The starting design is an 84-residue helical minibinder that lays its second and third helices against GroES, the bacterial co-chaperonin that caps GroEL.

Target: MATATKSDSTTNLKLKPLADRVVCQRDEAEETTAGGIVLPDSAKEKVNRARVIAVGPGKRDDNGTVHPLSVRPGDHVLLNKYGGDEFEVDALKYTIVKESDILAVIEN

Starting design: SEEKRRAKEKLRELLEQLEEVIAIMEKQHAEGKADFANDIADLKEMAEQIKEIIADDDADVEDMKLMIGIAEIEIRRAREAAAQ

In silico complex, binder last:
């Protein structure tokens, strides 16, 4: 049964990071994060809100079984401000982080 | 288009680099120097994904550009792991 939208069809090209890693775009100009939660000043130096763009297939255990990630494309998350591996596509910045470095999922 | 052709050429270059780092990890794993079983499995899956997008005449250029960025990061991280 074809239940996918056009965006789902293009994501079938498997443009995914490895394992438990997640591609995100950090929000640039937000004074509040975490869905409007006001952060203390020390946390503002350490965290950013980001959008999840793509997710890896999941972490392999010792038996080779892949355990899918809990985050999904379209989720909003809270990340450490520093860390991850950054790259650019057409002047848009992306960051790859481990799922374990995601501090919280903010929105459904 | 010319942009799509250049993106596929870049993906072929990255595929060669990926296969090289996989071979390095396989050697170190077989020699008992490191346990790369999961790393190798994950990298081989990425190699298959790259092959599929190269062969897909309808592949979206923006998807290919994103995959190039992802692959470059993942290959660099794999090389760093193999060098330890």
């Amino acid at each position: 049964m074809a239940t996918a939208t056009k965006s789902d069809s293009t994501t079938n090209l498997k443009l995914k990071p490895l394992a438990d890693r997640v591609v995100c775009q950090r929000d640039e100009a937000e004074e509040t994060t975490a869905g409007g939660i006001v952060l203390p000043d020390s946390a503002k130096e350490k965290v950013n809100r980001a959008r999840v763009i793509a997710v890896g297939p999941g972490k392999r255990d010792d038996n080779g079984t892949v355990h899918p990630l809990s985050v999904r494309p379209g989720d909003h998350v809270l990340l450490n401000k520093y860390g991850g591996d950054e790259f650019e596509v057409d002047a848009l910045k992306y960051t790859i982080v481990k799922e374990s470095d995601i501090l919280a999922v903010i929105e459904n | 288009s010319e942009e799509k052709r250049r993106a596929k050429e870049k993906l072929r270059e990255l595929l060669e680099q990926l296969e090289e780092v996989i071979a390095i990890m396989e050697k170190q794993h077989a020699e008992g120097k490191a346990d790369f079983a999961n790393d190798i499995a994950d990298l081989k899956e990425m190699a298959e994904q790259i092959k599929e997008i190269i062969a897909d005449d309808d592949a979206d250029v923006e998807d290919m550009k994103l995959m190039i960025g992802i692959a470059e990061i993942e290959i660099r991280r794999a090389r760093e792991a193999a060098a330890q």

Every structure and outcome here comes from a computational model, and is plausible but untested by experiment.

The binder's second helix surrounds target Arg60 with Asn38, Ala41, Asp42 and Glu45. Its third helix sets Leu66, Ile70 and Ile73 against a hydrophobic patch around target Phe87, flanked by salt bridges to target Arg21, Asp85 and Asp90. Swaps are always in the binder, and each trial is compared with the working design, the best so far.

The first trial is Lys65Leu + Glu74Tyr. Lys65 rests on target Val89 and pairs with Asp90, while Glu74 pairs with target Arg21 and hydrogen-bonds to the Leu18 backbone. With these swaps in place, the target is predicted to be engaged far worse. The model cannot place the variant reliably. Both charge pairs are removed, a likely cause, though their shares cannot be separated.

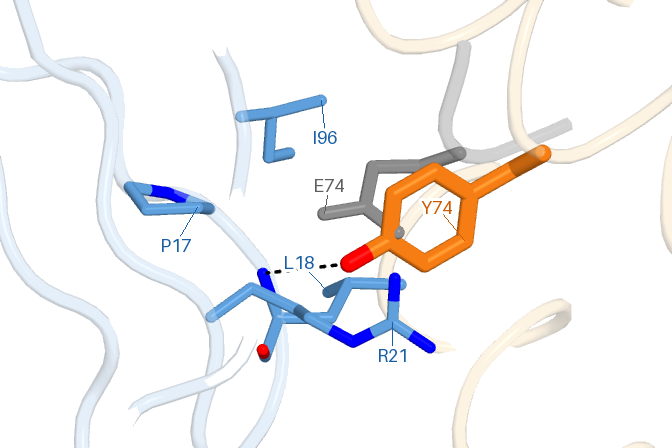
Glu74Tyr beside target Pro17, Leu18, Arg21 and Ile96, with the old side chain gray, the new one orange and the target blue. Each close-up shows one of several predicted models, with close polar atoms joined by dashes; some don't hold up in repeat predictions, and the text doesn't count them.

Next comes Glu2Met + Arg77Leu. Glu2 has no lasting contact with the target, and Arg77 pairs with target Asp85 but sits near the like-charged Arg21. Computationally, the binder carrying these swaps binds favorably, and it becomes the working design. Leu77 lies against Arg21, binder Asp42 gains contact with target Leu18, and Met2 stays clear. Relief of charge repulsion plausibly outweighs the lost salt bridge, although neither swap is tested alone.

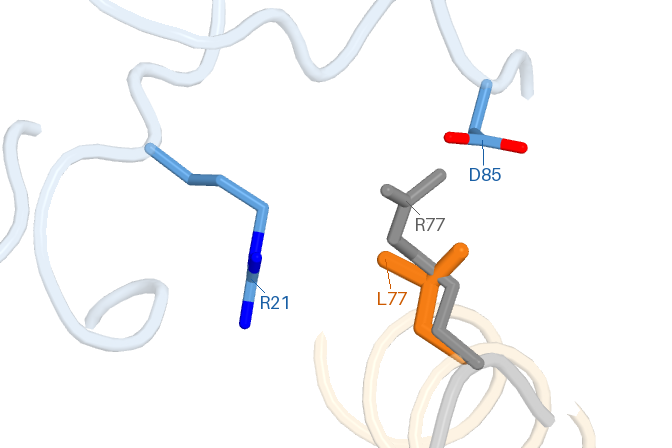
Arg77Leu with target Arg21 and Asp85.

In Ile54Leu + Gly69Ala, Ile54 starts off the interface and Gly69 grazes target Phe87. The predicted consequence is that binding worsens. Ala69 presses on Phe87, binder Ile70 loses its contact with that ring, and Leu54 remains uninvolved. The added methyl may hold the helix off the patch, but Leu54 could also contribute.

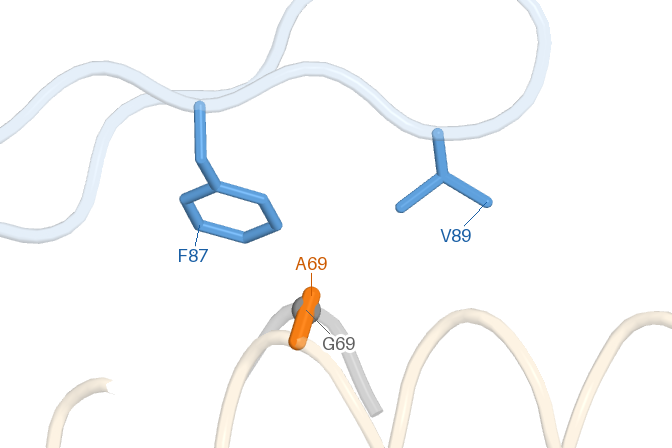
Gly69Ala with target Phe87 and Val89.

Ile70Asn + Glu74Tyr changes the residue covering target Pro17, Val23 and Phe87, along with the glutamate that holds Leu18 and Arg21. This variant is expected to bind the target far worse. No dependable binding arrangement emerges. A polar amide suits a hydrophobic patch poorly, and tyrosine cannot form the salt bridge, so either swap could be responsible.

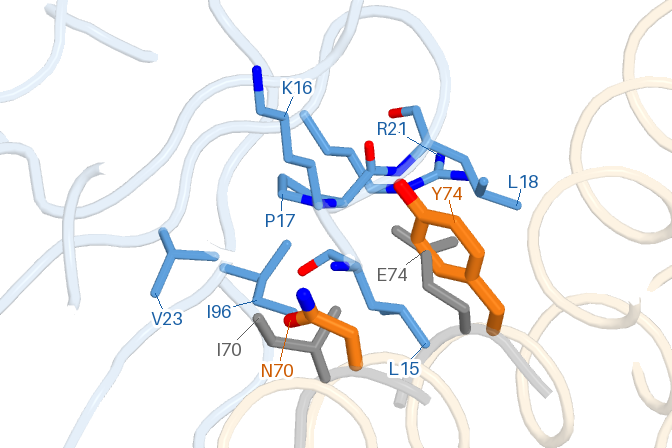
Ile70Asn + Glu74Tyr overlaid on the working design's pose, near target Pro17, Leu18, Arg21 and Val23.

Ala59Ile alters a loop residue with no persistent target contact. With it in place, the modelled binder engages the target better, and the swap is carried forward. Ile59 only brushes target Lys14, and binder Glu62 no longer sits close to the like-charged target Asp90. A small shift of the loop may ease that repulsion, but the contacts offer only a thin explanation.

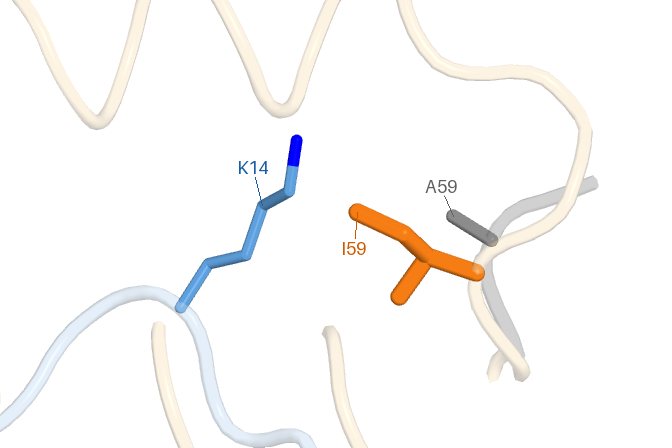
Ala59Ile with target Lys14.

Lys33Arg concerns another loop residue away from the target. Computationally, this binder performs comparably to the working design, which is retained. Arg33 is equally uninvolved and keeps the same charge, so the interface has little reason to change.

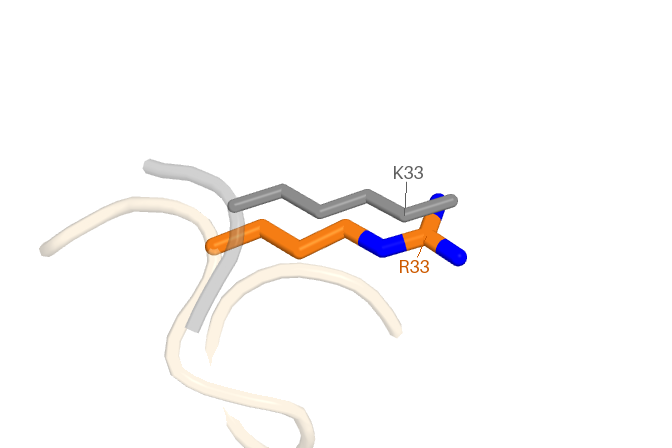
Lys33Arg, with no target residue near enough to draw.

Asp60Pro replaces a binder loop residue that skims target Ser9. Predicted binding holds, and the swap is not adopted. Pro60 gives up that light contact, which suggests it adds little and that the loop tolerates a stiffer residue.

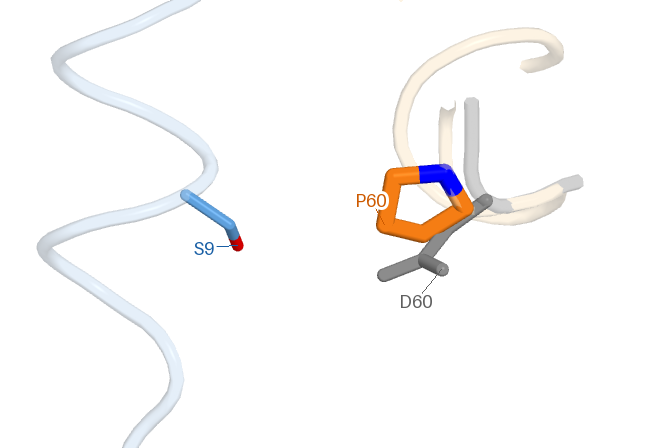
Asp60Pro with target Ser9.

Gln49Leu acts where the glutamine lightly meets target Lys14 and Leu15. The variant is predicted to bind about as well, leaving the working design unchanged. Leu49 settles against target Leu13. Binder Asn38 gains a hydrogen bond to the target Asp61 backbone, Met46 moves from target Leu15 to Pro17, and Asp63 reaches Leu15, while Asp42 and Ile50 lose their contacts with Leu18 and Leu15, respectively. The gains and losses appear to cancel.

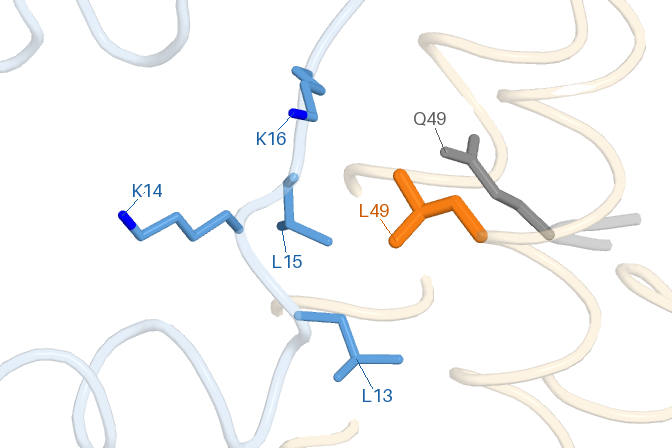
Gln49Leu with target Leu13, Lys14, Leu15 and Lys16.

In Glu45Gln + Ile50Phe + Gly69Ser, the original residues respectively graze target Arg60, lean on Leu15 and graze Phe87. With these swaps in place, the target is predicted to be engaged worse. Gln45 and Phe50 keep the same partners and Ser69 contacts Phe87 more fully, while binder Asn38 reaches target Asp61 and Ile70 reaches Ile96. These added contacts do not explain the decline. Lost charge near Arg60 and crowding at position 69 are both candidates.

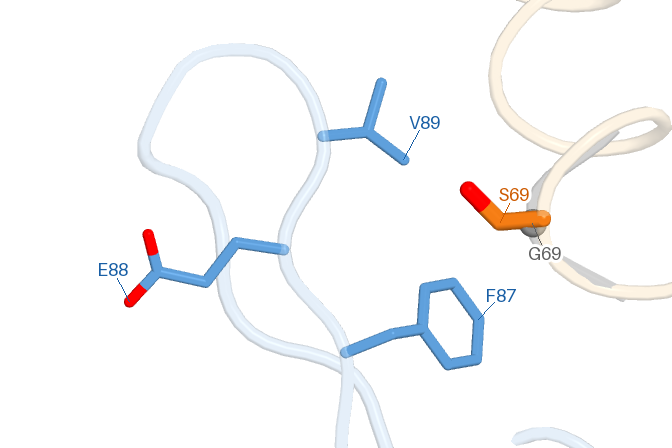
Gly69Ser with target Phe87, Glu88 and Val89.

Asp63Arg + Lys65Glu + Leu77Ser spans the third helix. Asp63 hydrogen-bonds to target Ser9 and touches Leu13, Lys65 meets Val89 and Asp90, and Leu77 lies on Arg21. Computationally, this binder compares very unfavorably with the working design. Arg63 loses the hydrogen bond, Glu65 keeps Val89 but loses the salt bridge, and Ser77 scarcely reaches Arg21. The second helix also sheds contacts with target Leu15 and Leu18. An acid near Asp90 is a reasonable suspect among several.

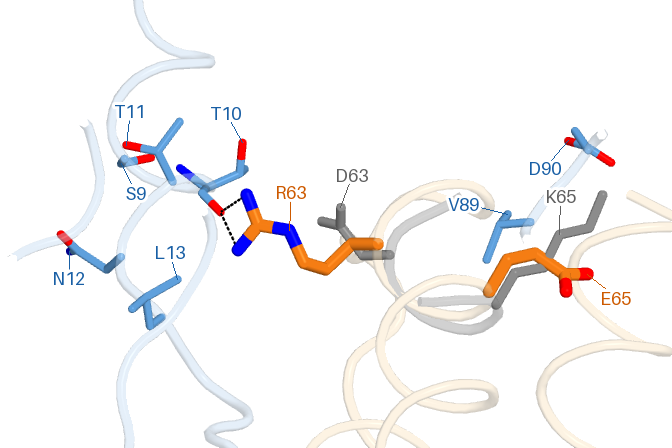
Asp63Arg + Lys65Glu with target Ser9, Asn12, Leu13, Val89 and Asp90.

Gln49Leu + Ile73Val + Leu77Asn starts from Gln49 skimming target Lys14 and Leu15, Ile73 touching Asp85, Phe87 and Ile96, and Leu77 against Arg21. Predicted binding improves, and all three swaps enter the working design. Leu49 lies along target Lys14 and Lys16, Val73 keeps its partners, and Asn77 hydrogen-bonds to Asp85. The second helix shifts its contacts much as it does with Gln49Leu alone, and Ala41 regains target Arg60. Since that single swap is neutral, the gain probably involves position 73 or 77. Asparagine can engage Asp85 without setting a positive charge beside Arg21.

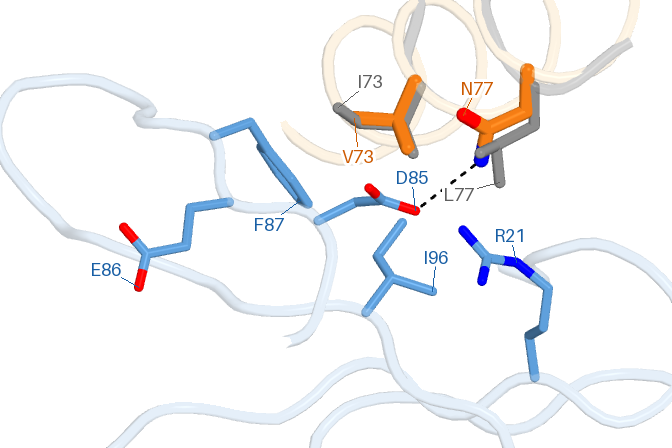
Ile73Val + Leu77Asn with target Arg21, Asp85, Phe87 and Ile96.

Asp42Glu + Glu74Met changes the acids paired with target Arg60 and Arg21, respectively. The variant is expected to bind far worse. The model finds no trustworthy placement for it. Methionine can reproduce neither the salt bridge nor the backbone hydrogen bond of Glu74, and the longer Glu42 may fit Arg60 less well despite keeping its charge.

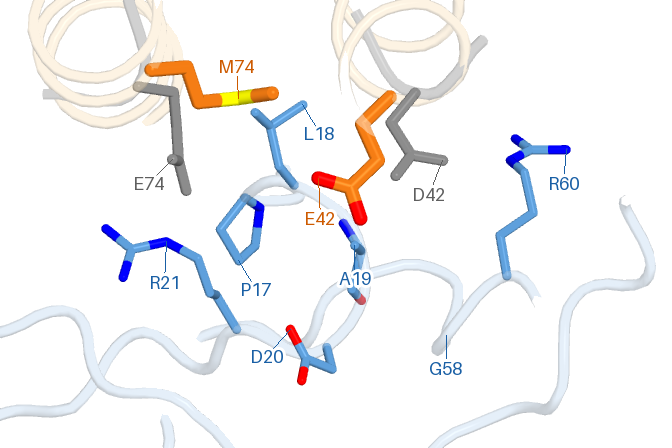
Asp42Glu + Glu74Met overlaid on the working design's pose, near target Leu18, Arg21 and Arg60.

In Ile59Leu + Gly69Phe + Glu74Ser, Ile59 now has no regular target contact, Gly69 sits at the edge of target Phe87, and Glu74 holds Leu18 and Arg21. With these swaps in place, modelled engagement is far worse. The variant's position on the target is uncertain. A ring at position 69 may collide with Phe87, and serine is short and uncharged where glutamate bridges to Arg21.

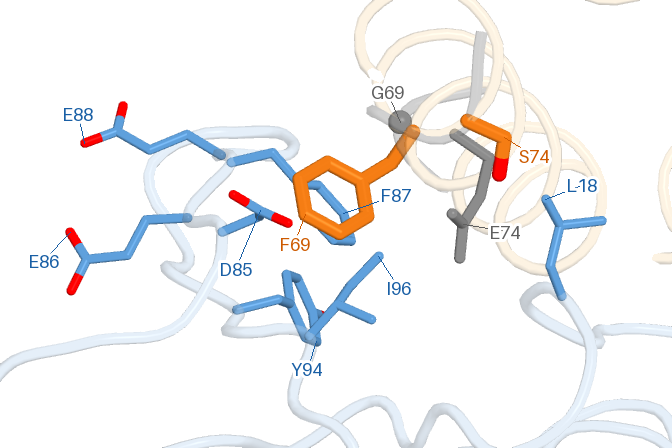
Gly69Phe + Glu74Ser overlaid on the working design's pose, near target Leu18, Phe87 and Tyr94.

Leu43Tyr + Asp63His replaces residues resting on target Leu18 and Leu15, respectively. Computationally, the binder carrying them binds unfavorably relative to the working design. Tyr43 stays on Leu18, while His63 only brushes target Thr10 and Leu15. Binder Asp42 and Ile70 pick up contacts, but Glu74 loses its hydrogen bond to the Leu18 backbone. The bulkier tyrosine may disturb that target loop, so a glutamate left unchanged could still be affected.

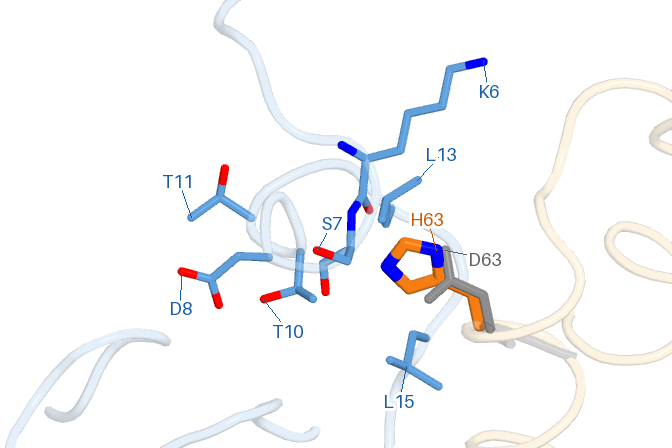
Asp63His with target Thr10, Thr11, Leu13 and Leu15.

Asp42Gly + Met67Leu involves a salt bridge to target Arg60 and a hydrophobic contact with Leu15. Predicted binding worsens sharply. Leu67 keeps Leu15, but Gly42 merely grazes target Leu18. Binder Asn38 loses its backbone hydrogen bonds to target Arg60 and Asp61, and Ala41 leaves Arg60. This points toward Gly42, which both removes the charge and tends to loosen a helix, though it is not tested alone.

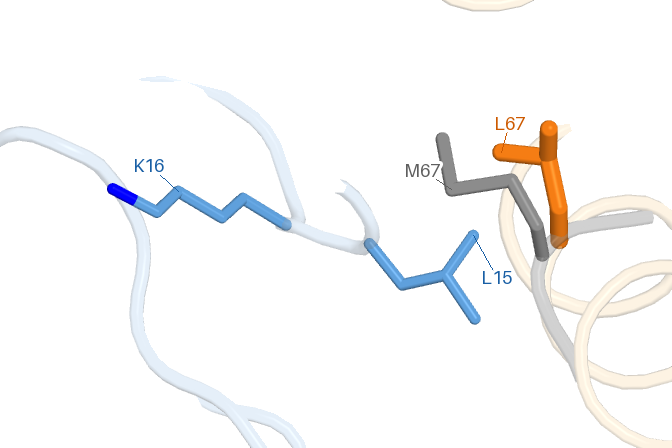
Met67Leu with target Leu15 and Lys16.

In Asn38Asp + Glu45Pro + Lys65Glu, Asn38 hydrogen-bonds to the backbone of target Arg60 and Asp61, Glu45 pairs with Arg60, and Lys65 meets Val89 and Asp90. The variant is predicted to bind far worse. It has no credible modelled position on the target. Any of the swaps could account for this: aspartate lacks the amide's hydrogen-bond donor, proline disrupts helices, and glutamate would repel Asp90.

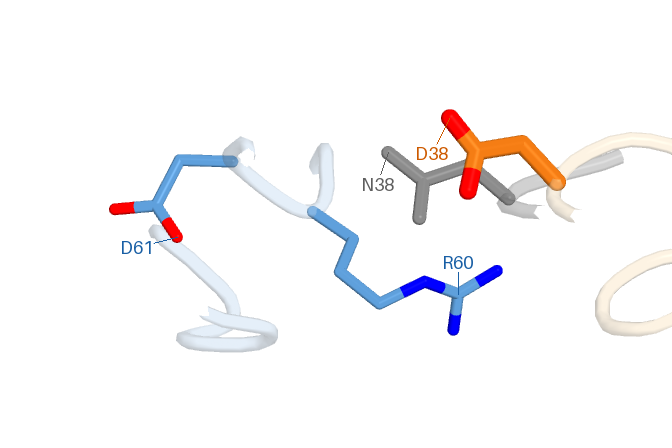
Asn38Asp with target Arg60 and Asp61.

The best design overall is the starting sequence with Glu2Met + Gln49Leu + Ala59Ile + Ile73Val + Arg77Asn. It is predicted to bind far better than the start, with a confidently modelled interface.

Final design: SMEKRRAKEKLRELLEQLEEVIAIMEKQHAEGKADFANDIADLKEMAELIKEIIADDDIDVEDMKLMIGIAEVEIRNAREAAAQ

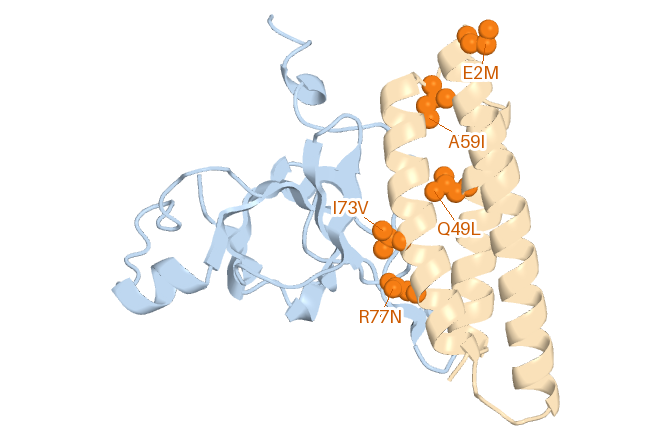
The final complex, with the target pale blue, the binder pale orange and side chains that differ from the start as orange spheres.

The predictions favor a hydrophobic center held between polar anchors. Binder Leu66, Ile70 and Val73 supply aliphatic side chains to target Pro17, Val23, Phe87, Tyr94 and Ile96, while Leu43, Met46, Leu49 and Met67 cover the stretch from target Lys14 to Leu18. Around target Arg60, the favored arrangement is an amide at binder position 38 and acids at 42 and 45. Glu74 serves target Arg21 and the Leu18 backbone, and Lys65 serves Asp90. Position 77, between target Arg21 and Asp85, does best as asparagine in the combinations tried, with leucine also appearing in an improved design.

The predictions argue against replacing Glu74, Asp42 or Lys65, enlarging Gly69, or putting a polar residue at position 70. Those warnings all rest on combined swaps, and the most consistent concerns Glu74, since every variant lacking it loses a reliable placement. Loop positions 33 and 60 tolerate the swaps tried, and isoleucine is preferred to alanine at 59. Added contacts alone are a poor guide: the model favors designs that keep the polar anchors paired and leave room for target Phe87.